# Fitting a minibinder to a DUF2188 domain

A lysine on the target's first helix stands out at this site, ringed by a loop of the starting binder. The target is a DUF2188 domain-containing protein from Haloferacales, and the binder has 68 residues.

Target: MDSNTKIERLVEGAAWAVWVGTHRDGECKAVTADTEKDAREKALDSSEYDEVYHVDGPYQNSEPAHFEFTFYTEHRETVVVEAPNEEYAKESADSERTYRGELIQTTHTDVRRVPKERDD

Starting binder: QKKKKKEREFPLKFRSKKSGKEKELEVIIIDSDDDDVLSVIVKPADPLEPKERPPFFYALLLKLKELQ

Structure prediction before any mutation:
Amino acid sequence: MDSNTKIERLVEGAAWAVWVGTHRDGECKAVTADTEKDAREKALDSSEYDEVYHVDGPYQNSEPAHFEFTFYTEHRETVVVEAPNEEYAKESADSERTYRGELIQTTHTDVRRVPKERDD
Amino acid sequence: QKKKKKEREFPLKFRSKKSGKEKELEVIIIDSDDDDVLSVIVKPADPLEPKERPPFFYALLLKLKELQ
């Protein structure tokens, strides 16, 4: 079986990334297997290393699907206002916000698979 | 007589969650005799950096398919 066919099977089938060796000295084996146990065994049989330190998968992407990602992000917006006291300043600042602040980080991400539903 | 293995190399850039820095990897794909196994060697472009698993292995496979 040539490498193009292996890549296609990994993309379309139950693919595993089995990391053999250690996190400092190791390599990745991309494996087609039905179970994690089989994936570990196949990866080790094809490797000079004798330990698995991480397994990613299975990656079962036989058909395209829709996934909904929700990113919870931290933004920073700075507003300068003139007001007679802090209480009125807060009200003014809140009303002048544009919600176009600087992205600082993504603090949390949710993902779910959604049904593919179309009327065409 | 030596038989040459089929190898494919390409750069891959990603942002490390551990350091927050953009990192560049050299990815080497080595075909093996096992029909179910493809060897993927991932080397940091800076050899002083620790090895790090790329975050999107499936995206890596799709990239490889595109390069064929």

Every structure and outcome here reflects how a model sees the interface, and none was measured. Each trial makes substitutions in the binder and is compared with the template, the best design so far.

## Aspartate 31 to glycine, aspartate 36 to glutamate, arginine 53 to glutamate

Can the binder's salt bridges be rearranged? Asp31 pairs with target Lys6, Asp36 with Arg9 and Lys42, and Arg53 with Asp56. Predicted affinity falls, and the binder's placement becomes uncertain. Losing one charge pair and making another repulsive may contribute.

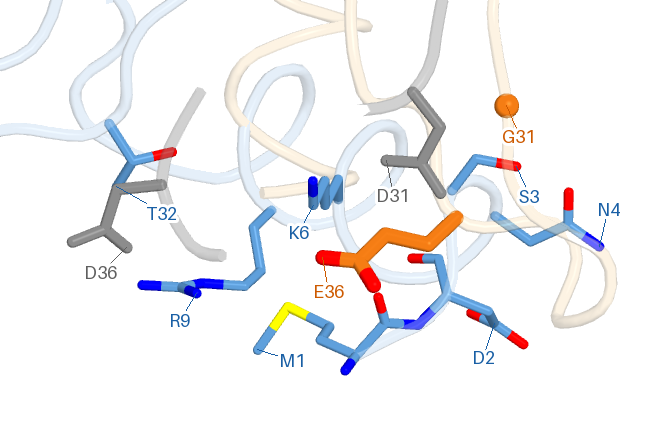
Aspartate 36 to glutamate and aspartate 31 to glycine, overlaid on the template's pose near target Lys6 and Arg9, with old side chains gray, new ones orange and the target blue. Each close-up shows one of several predicted models, with close polar atoms joined by dashes; the discussion ignores those that don't recur across predictions.

## Tyrosine 58 to tryptophan, glutamine 68 to asparagine

What happens at two binder positions with no lasting target contact? Predicted affinity is about level, so the template stays. In a shifted pose, Trp58 meets target Val11 and Tyr59, and Asn68 meets Asn4. Added contact need not bring a gain.

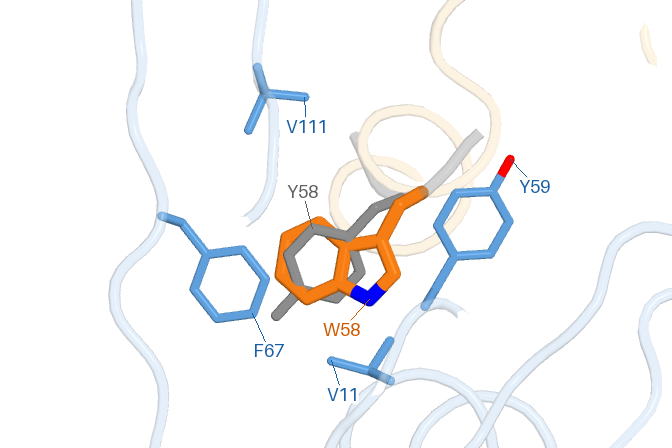
Tyrosine 58 to tryptophan near target Val11 and Tyr59, with the old binder overlaid on the new pose.

## Aspartate 35 to tryptophan, aspartate 36 to serine, arginine 53 to isoleucine, tyrosine 58 to leucine

Can neutral side chains serve here? Asp35 touches target Met1, Asp36 and Arg53 form salt bridges, and Tyr58 is free of the target. The calculation disfavors the variant and finds no reliable arrangement, perhaps because Ser36 and Ile53 cannot pair charges.

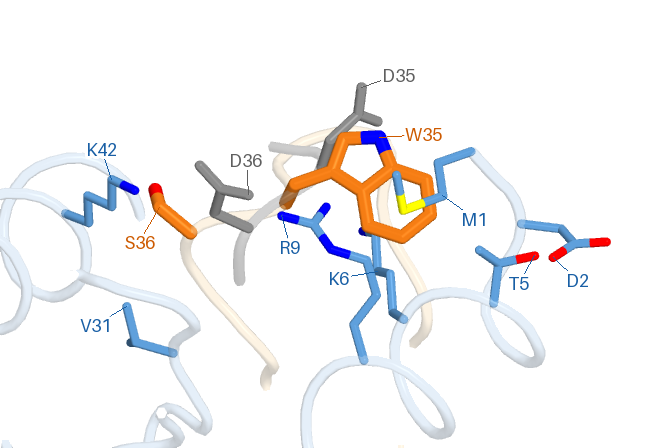
Aspartate 36 to serine and aspartate 35 to tryptophan, overlaid on the template's pose near target Met1, Arg9 and Lys42.

## Aspartate 31 to glutamate, proline 54 to isoleucine, leucine 61 to phenylalanine, leucine 64 to histidine

Is there room for larger residues? Asp31 pairs with target Lys6, Pro54 rests against Trp19 and Leu64 against Ile7, while Leu61 has no steady partner. This variant comes out behind in the prediction. Its pose is too uncertain to reveal why.

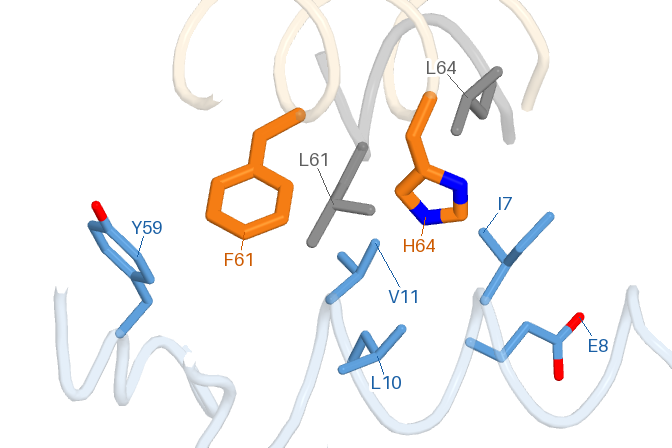
Leucine 61 to phenylalanine and leucine 64 to histidine, overlaid on the template's pose near target Ile7, Leu10 and Val11.

## Isoleucine 41 to valine, arginine 53 to serine, tyrosine 58 to phenylalanine, leucine 64 to arginine

What if the binder's arginine moves along its helix? Arg53 engages target Trp19, His54 and Asp56, Leu64 touches Ile7, Ile41 grazes Glu27, and Tyr58 lacks a partner. Predicted affinity is lower, with no dependable pose. Serine probably lacks arginine's reach, and a charge may suit Ile7 poorly.

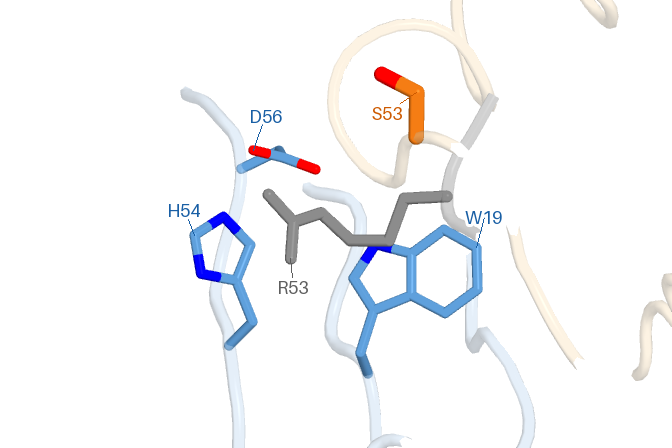
Arginine 53 to serine, overlaid on the template's pose near target Trp19, His54 and Asp56.

## Aspartate 36 to glutamine, valine 40 to serine, leucine 61 to glutamate

How do these polar replacements fare? Asp36 bridges to target Arg9 and Lys42, Val40 pairs its backbone with Cys28, and Leu61 makes no steady contact. The variant is expected to be a weaker binder, and its position is unresolved. Glutamine drops the charge, and serine favors a strand less than valine does.

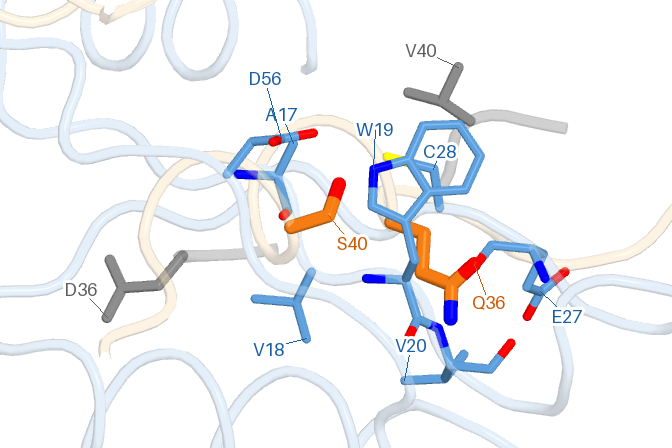
Aspartate 36 to glutamine and valine 40 to serine, overlaid on the template's pose, with target Trp19, Glu27 and Cys28.

## Arginine 8 to valine, aspartate 34 to proline, leucine 64 to asparagine, lysine 65 to proline

What do prolines do in the binder's loop and helix? Arg8 hydrogen-bonds to target Asn4, the Asp34 backbone to Lys6, Leu64 touches Ile7, and Lys65 has no steady partner. Predicted affinity falls, and no pose is trustworthy. Proline restricts the backbone and may disrupt the helix.

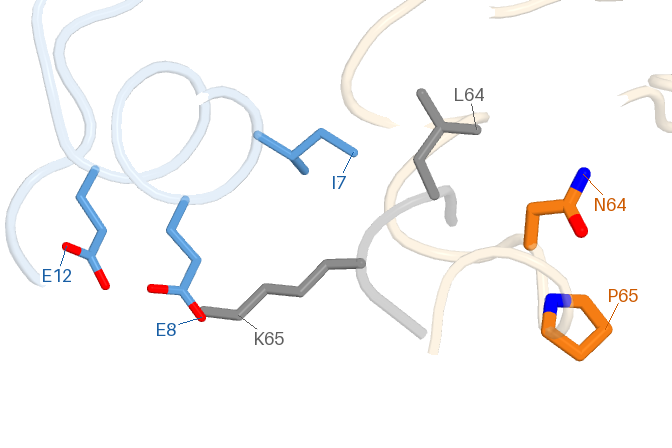
Leucine 64 to asparagine and lysine 65 to proline, overlaid on the template's pose near target Ile7 and Glu8.

## Glutamate 7 to leucine, serine 39 to threonine, tyrosine 58 to arginine

What follows when a strand residue gains a branch? Ser39 hydrogen-bonds to target Lys29, while Glu7 and Tyr58 lack steady contacts. Predicted affinity rises sharply, and this becomes the template.

Thr39 keeps the hydrogen bond, Leu7 meets target Ser3, and Arg58 lies against Tyr59. The pose shifts, bringing binder Phe57 onto Ala15 and Trp16, and binder Leu61 onto Ala15. A better-seated helix and a strand-favoring threonine may both help.

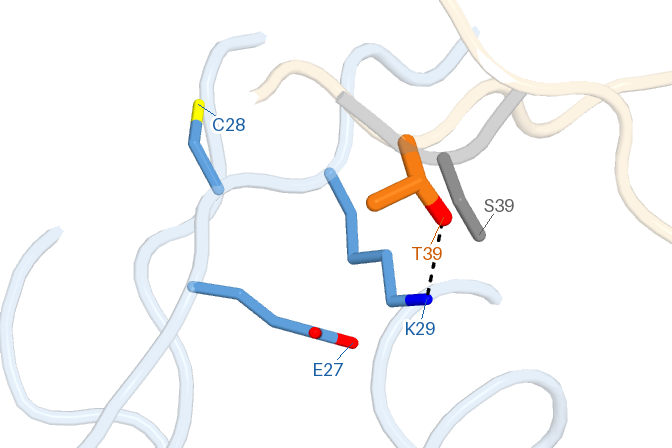
Serine 39 to threonine beside target Glu27, Cys28 and Lys29.

## Valine 37 to tyrosine, threonine 39 to glutamine, arginine 53 to asparagine, phenylalanine 57 to isoleucine

Can strand and helix be reshaped together? Val37 nestles among target Lys29, Val31, Lys42 and Ser46, and Thr39 bonds to Lys29. Arg53 touches Trp19 and His54, and Phe57 covers Ala15, Trp16, Ala17, Ala30 and Tyr59. The calculation strongly disfavors the variant and cannot place it reliably. Tyrosine may overfill valine's niche.

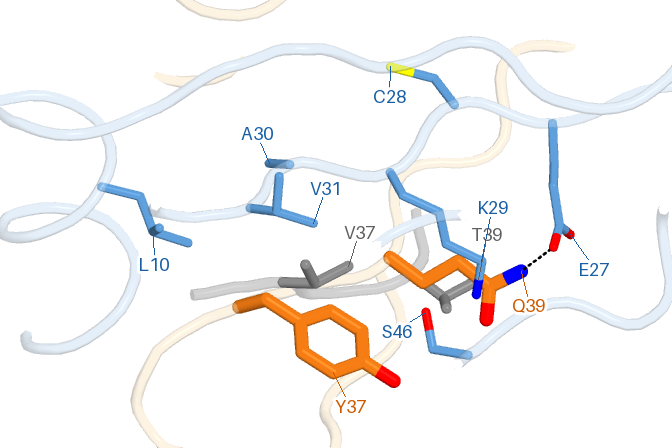
Valine 37 to tyrosine and threonine 39 to glutamine near target Lys29, Val31 and Ser46.

## Valine 37 to glutamine, arginine 53 to tyrosine, phenylalanine 57 to methionine

Do other shapes suit Val37's niche, Arg53's place by target Trp19, and Phe57's patch around Ala15? Predicted affinity is far lower, with the pose undetermined. Compact valine and flat phenylalanine may fit best, though neither is tested alone.

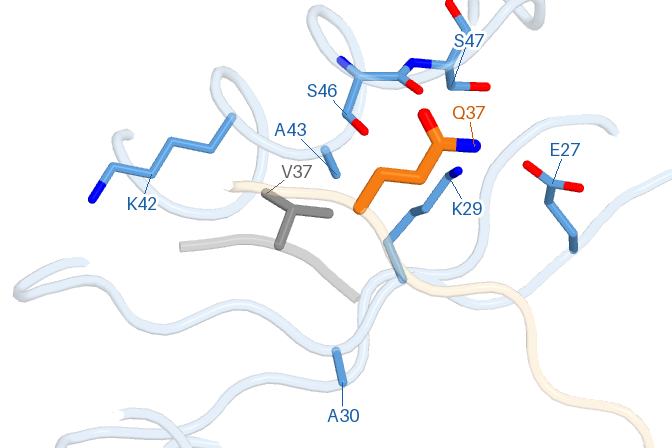
Valine 37 to glutamine, overlaid on the template's pose near target Lys29, Lys42 and Ser46.

## Serine 32 to threonine, leucine 60 to phenylalanine

Does a little extra bulk matter? The Ser32 backbone bonds to target Lys6, and Leu60 has no steady contact. The variant comes out far ahead in the prediction and becomes the template.

Thr32 keeps the bond, and Phe60 only brushes target Leu10 and Ala30. Binder Leu48 gains Trp19 as Pro54 loses it, and Arg53 loses its hydrogen bond to His54. These contacts do not readily explain so large a gain.

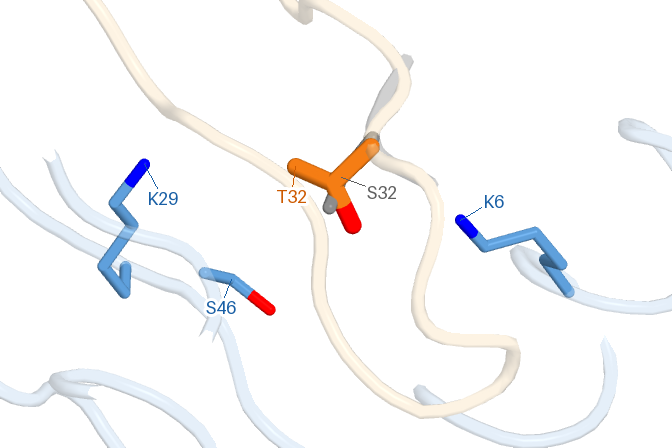
Serine 32 to threonine beside target Lys6, Lys29 and Ser46.

## Leucine 7 to glutamine, valine 40 to isoleucine, arginine 53 to lysine, phenylalanine 57 to tyrosine

Are mostly conservative substitutions tolerated? Leu7 touches target Ser3, Val40 Cys28, Arg53 Trp19 and His54, and Phe57 the patch around Ala15. A much weaker binder is expected.

Ile40 adds contact with target Ala30, but Gln7 loses Ser3, Lys53 loses Trp19, and Tyr57 loses Trp16 and Ala30. The added hydroxyl may sit poorly on this largely nonpolar surface.

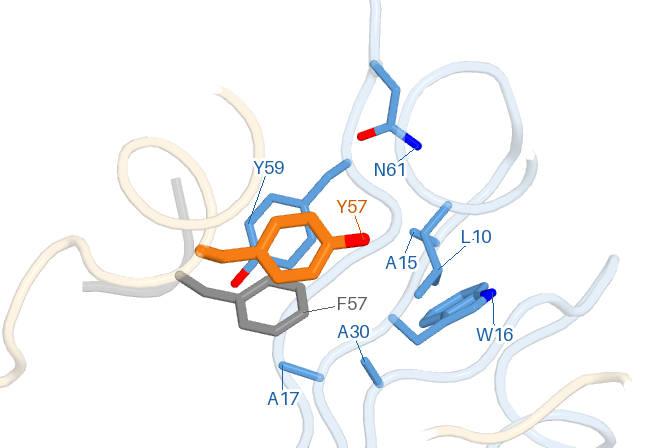
Phenylalanine 57 to tyrosine among target Ala15, Trp16, Ala17 and Tyr59.

## Aspartate 34 to glutamine, leucine 38 to valine, proline 47 to alanine, proline 54 to serine

What comes of replacing two prolines while adjusting the loop and strand? Asp34 and Leu38 contact target Lys6, Leu38 also pairs with Ala30, Pro47 touches His23, and Pro54 skims Asp56 and Tyr59. Predicted affinity is higher, and the template takes all four substitutions.

Ser54 hydrogen-bonds to target Asp56 and Tyr59, Gln34 reaches Ser46, and Val38 preserves the strand pairing. These polar contacts plausibly outweigh Ala47's loss of His23.

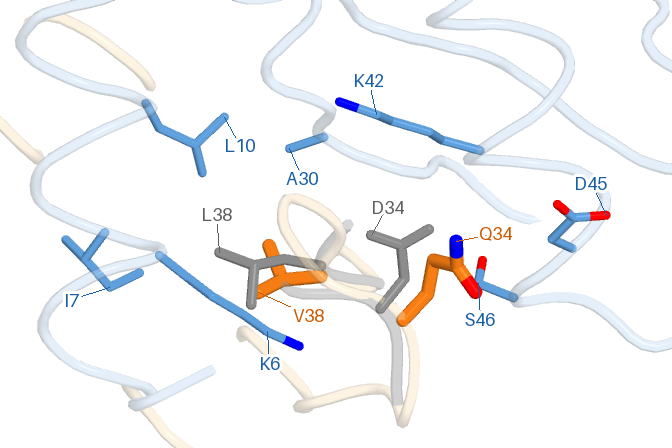
Leucine 38 to valine and aspartate 34 to glutamine near target Lys6, Ala30 and Ser46.

## Valine 40 to aspartate, phenylalanine 57 to histidine, phenylalanine 60 to tyrosine

Can these positions turn more polar? Val40 lies against target Cys28, Phe57 covers the Ala15 patch, and Phe60 brushes Ala30. Predicted affinity falls steeply, and the model settles on no clear pose. Burying polar groups here probably costs more than it returns.

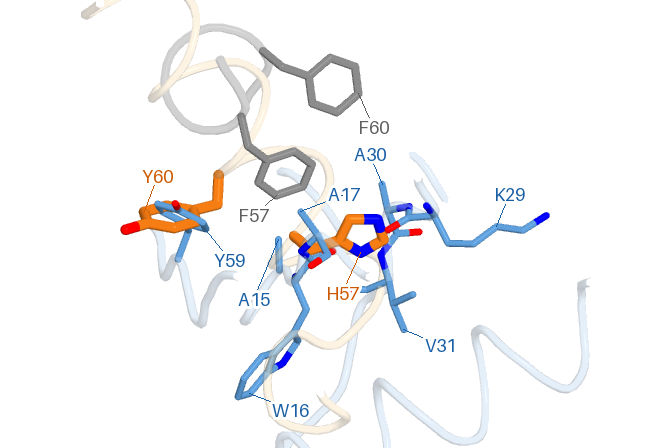
Phenylalanine 57 to histidine and phenylalanine 60 to tyrosine, overlaid on the template's pose near target Ala15, Ala30 and Tyr59.

## Lysine 2 to proline, lysine 4 to glycine, lysine 51 to serine, glutamate 52 to aspartate

Can binder residues without steady target contacts matter? The calculation favors this variant, making it the template. Only Pro2 reaches the target, grazing Glu27, so contacts explain little. Shedding lysines might help by reducing positive charge.

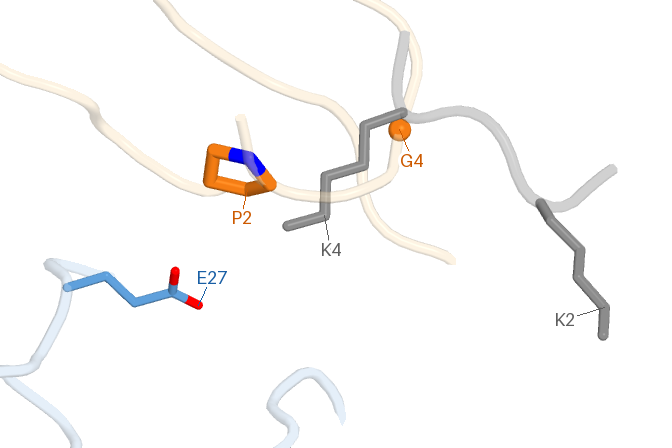
Lysine 2 to proline and lysine 4 to glycine near target Glu27, with the old binder overlaid on the new pose.

## Valine 38 to proline, threonine 39 to lysine, arginine 58 to lysine

How adaptable is the pairing strand? Val38 shares backbone hydrogen bonding with target Ala30, Thr39 bonds to Lys29, and Arg58 rests against Tyr59. The variant comes out far behind in the prediction, without a credible pose. Proline has no backbone NH to donate, and Lys39 may repel target Lys29.

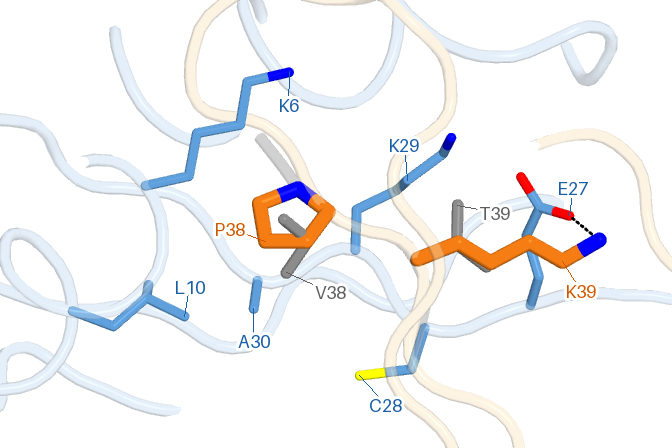
Valine 38 to proline and threonine 39 to lysine near target Lys29 and Ala30.

## What this target wants from a binder

The best design is the template with Pro2, Gly4, Ser51 and Asp52, which also carries the earlier accepted substitutions. Its predicted affinity is far higher than the start's, and its interface is modelled with confidence.

Final binder: QPKGKKLREFPLKFRSKKSGKEKELEVIIIDTDQDDVVTVIVKPADALEPSDRSPFFRAFLLKLKELQ

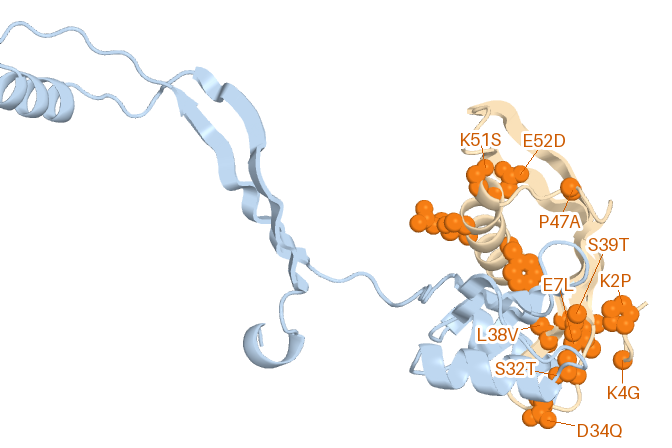
The final complex, with the target pale blue, the binder pale orange and side chains that differ from the start as orange spheres.

The predictions favor an acidic binder loop, with Asp31 facing target Lys6 and Asp36 facing Arg9 and Lys42. Next comes a strand of compact, branched residues, Val37, Val38, Thr39 and Val40, paired with the target's strand at Cys28 and Ala30.

On the binder's helix, they favor Phe57 over the target's alanine-rich patch, Arg53 against Trp19, Ser54 and Arg58 beside Tyr59, and Leu61 and Leu64 near Leu10.

Disfavored variants remove the loop's salt bridges, put proline in the pairing strand or late in the helix, enlarge Val37, or replace Arg53 or Phe57. Since substitutions always come in groups, each preference remains an inference.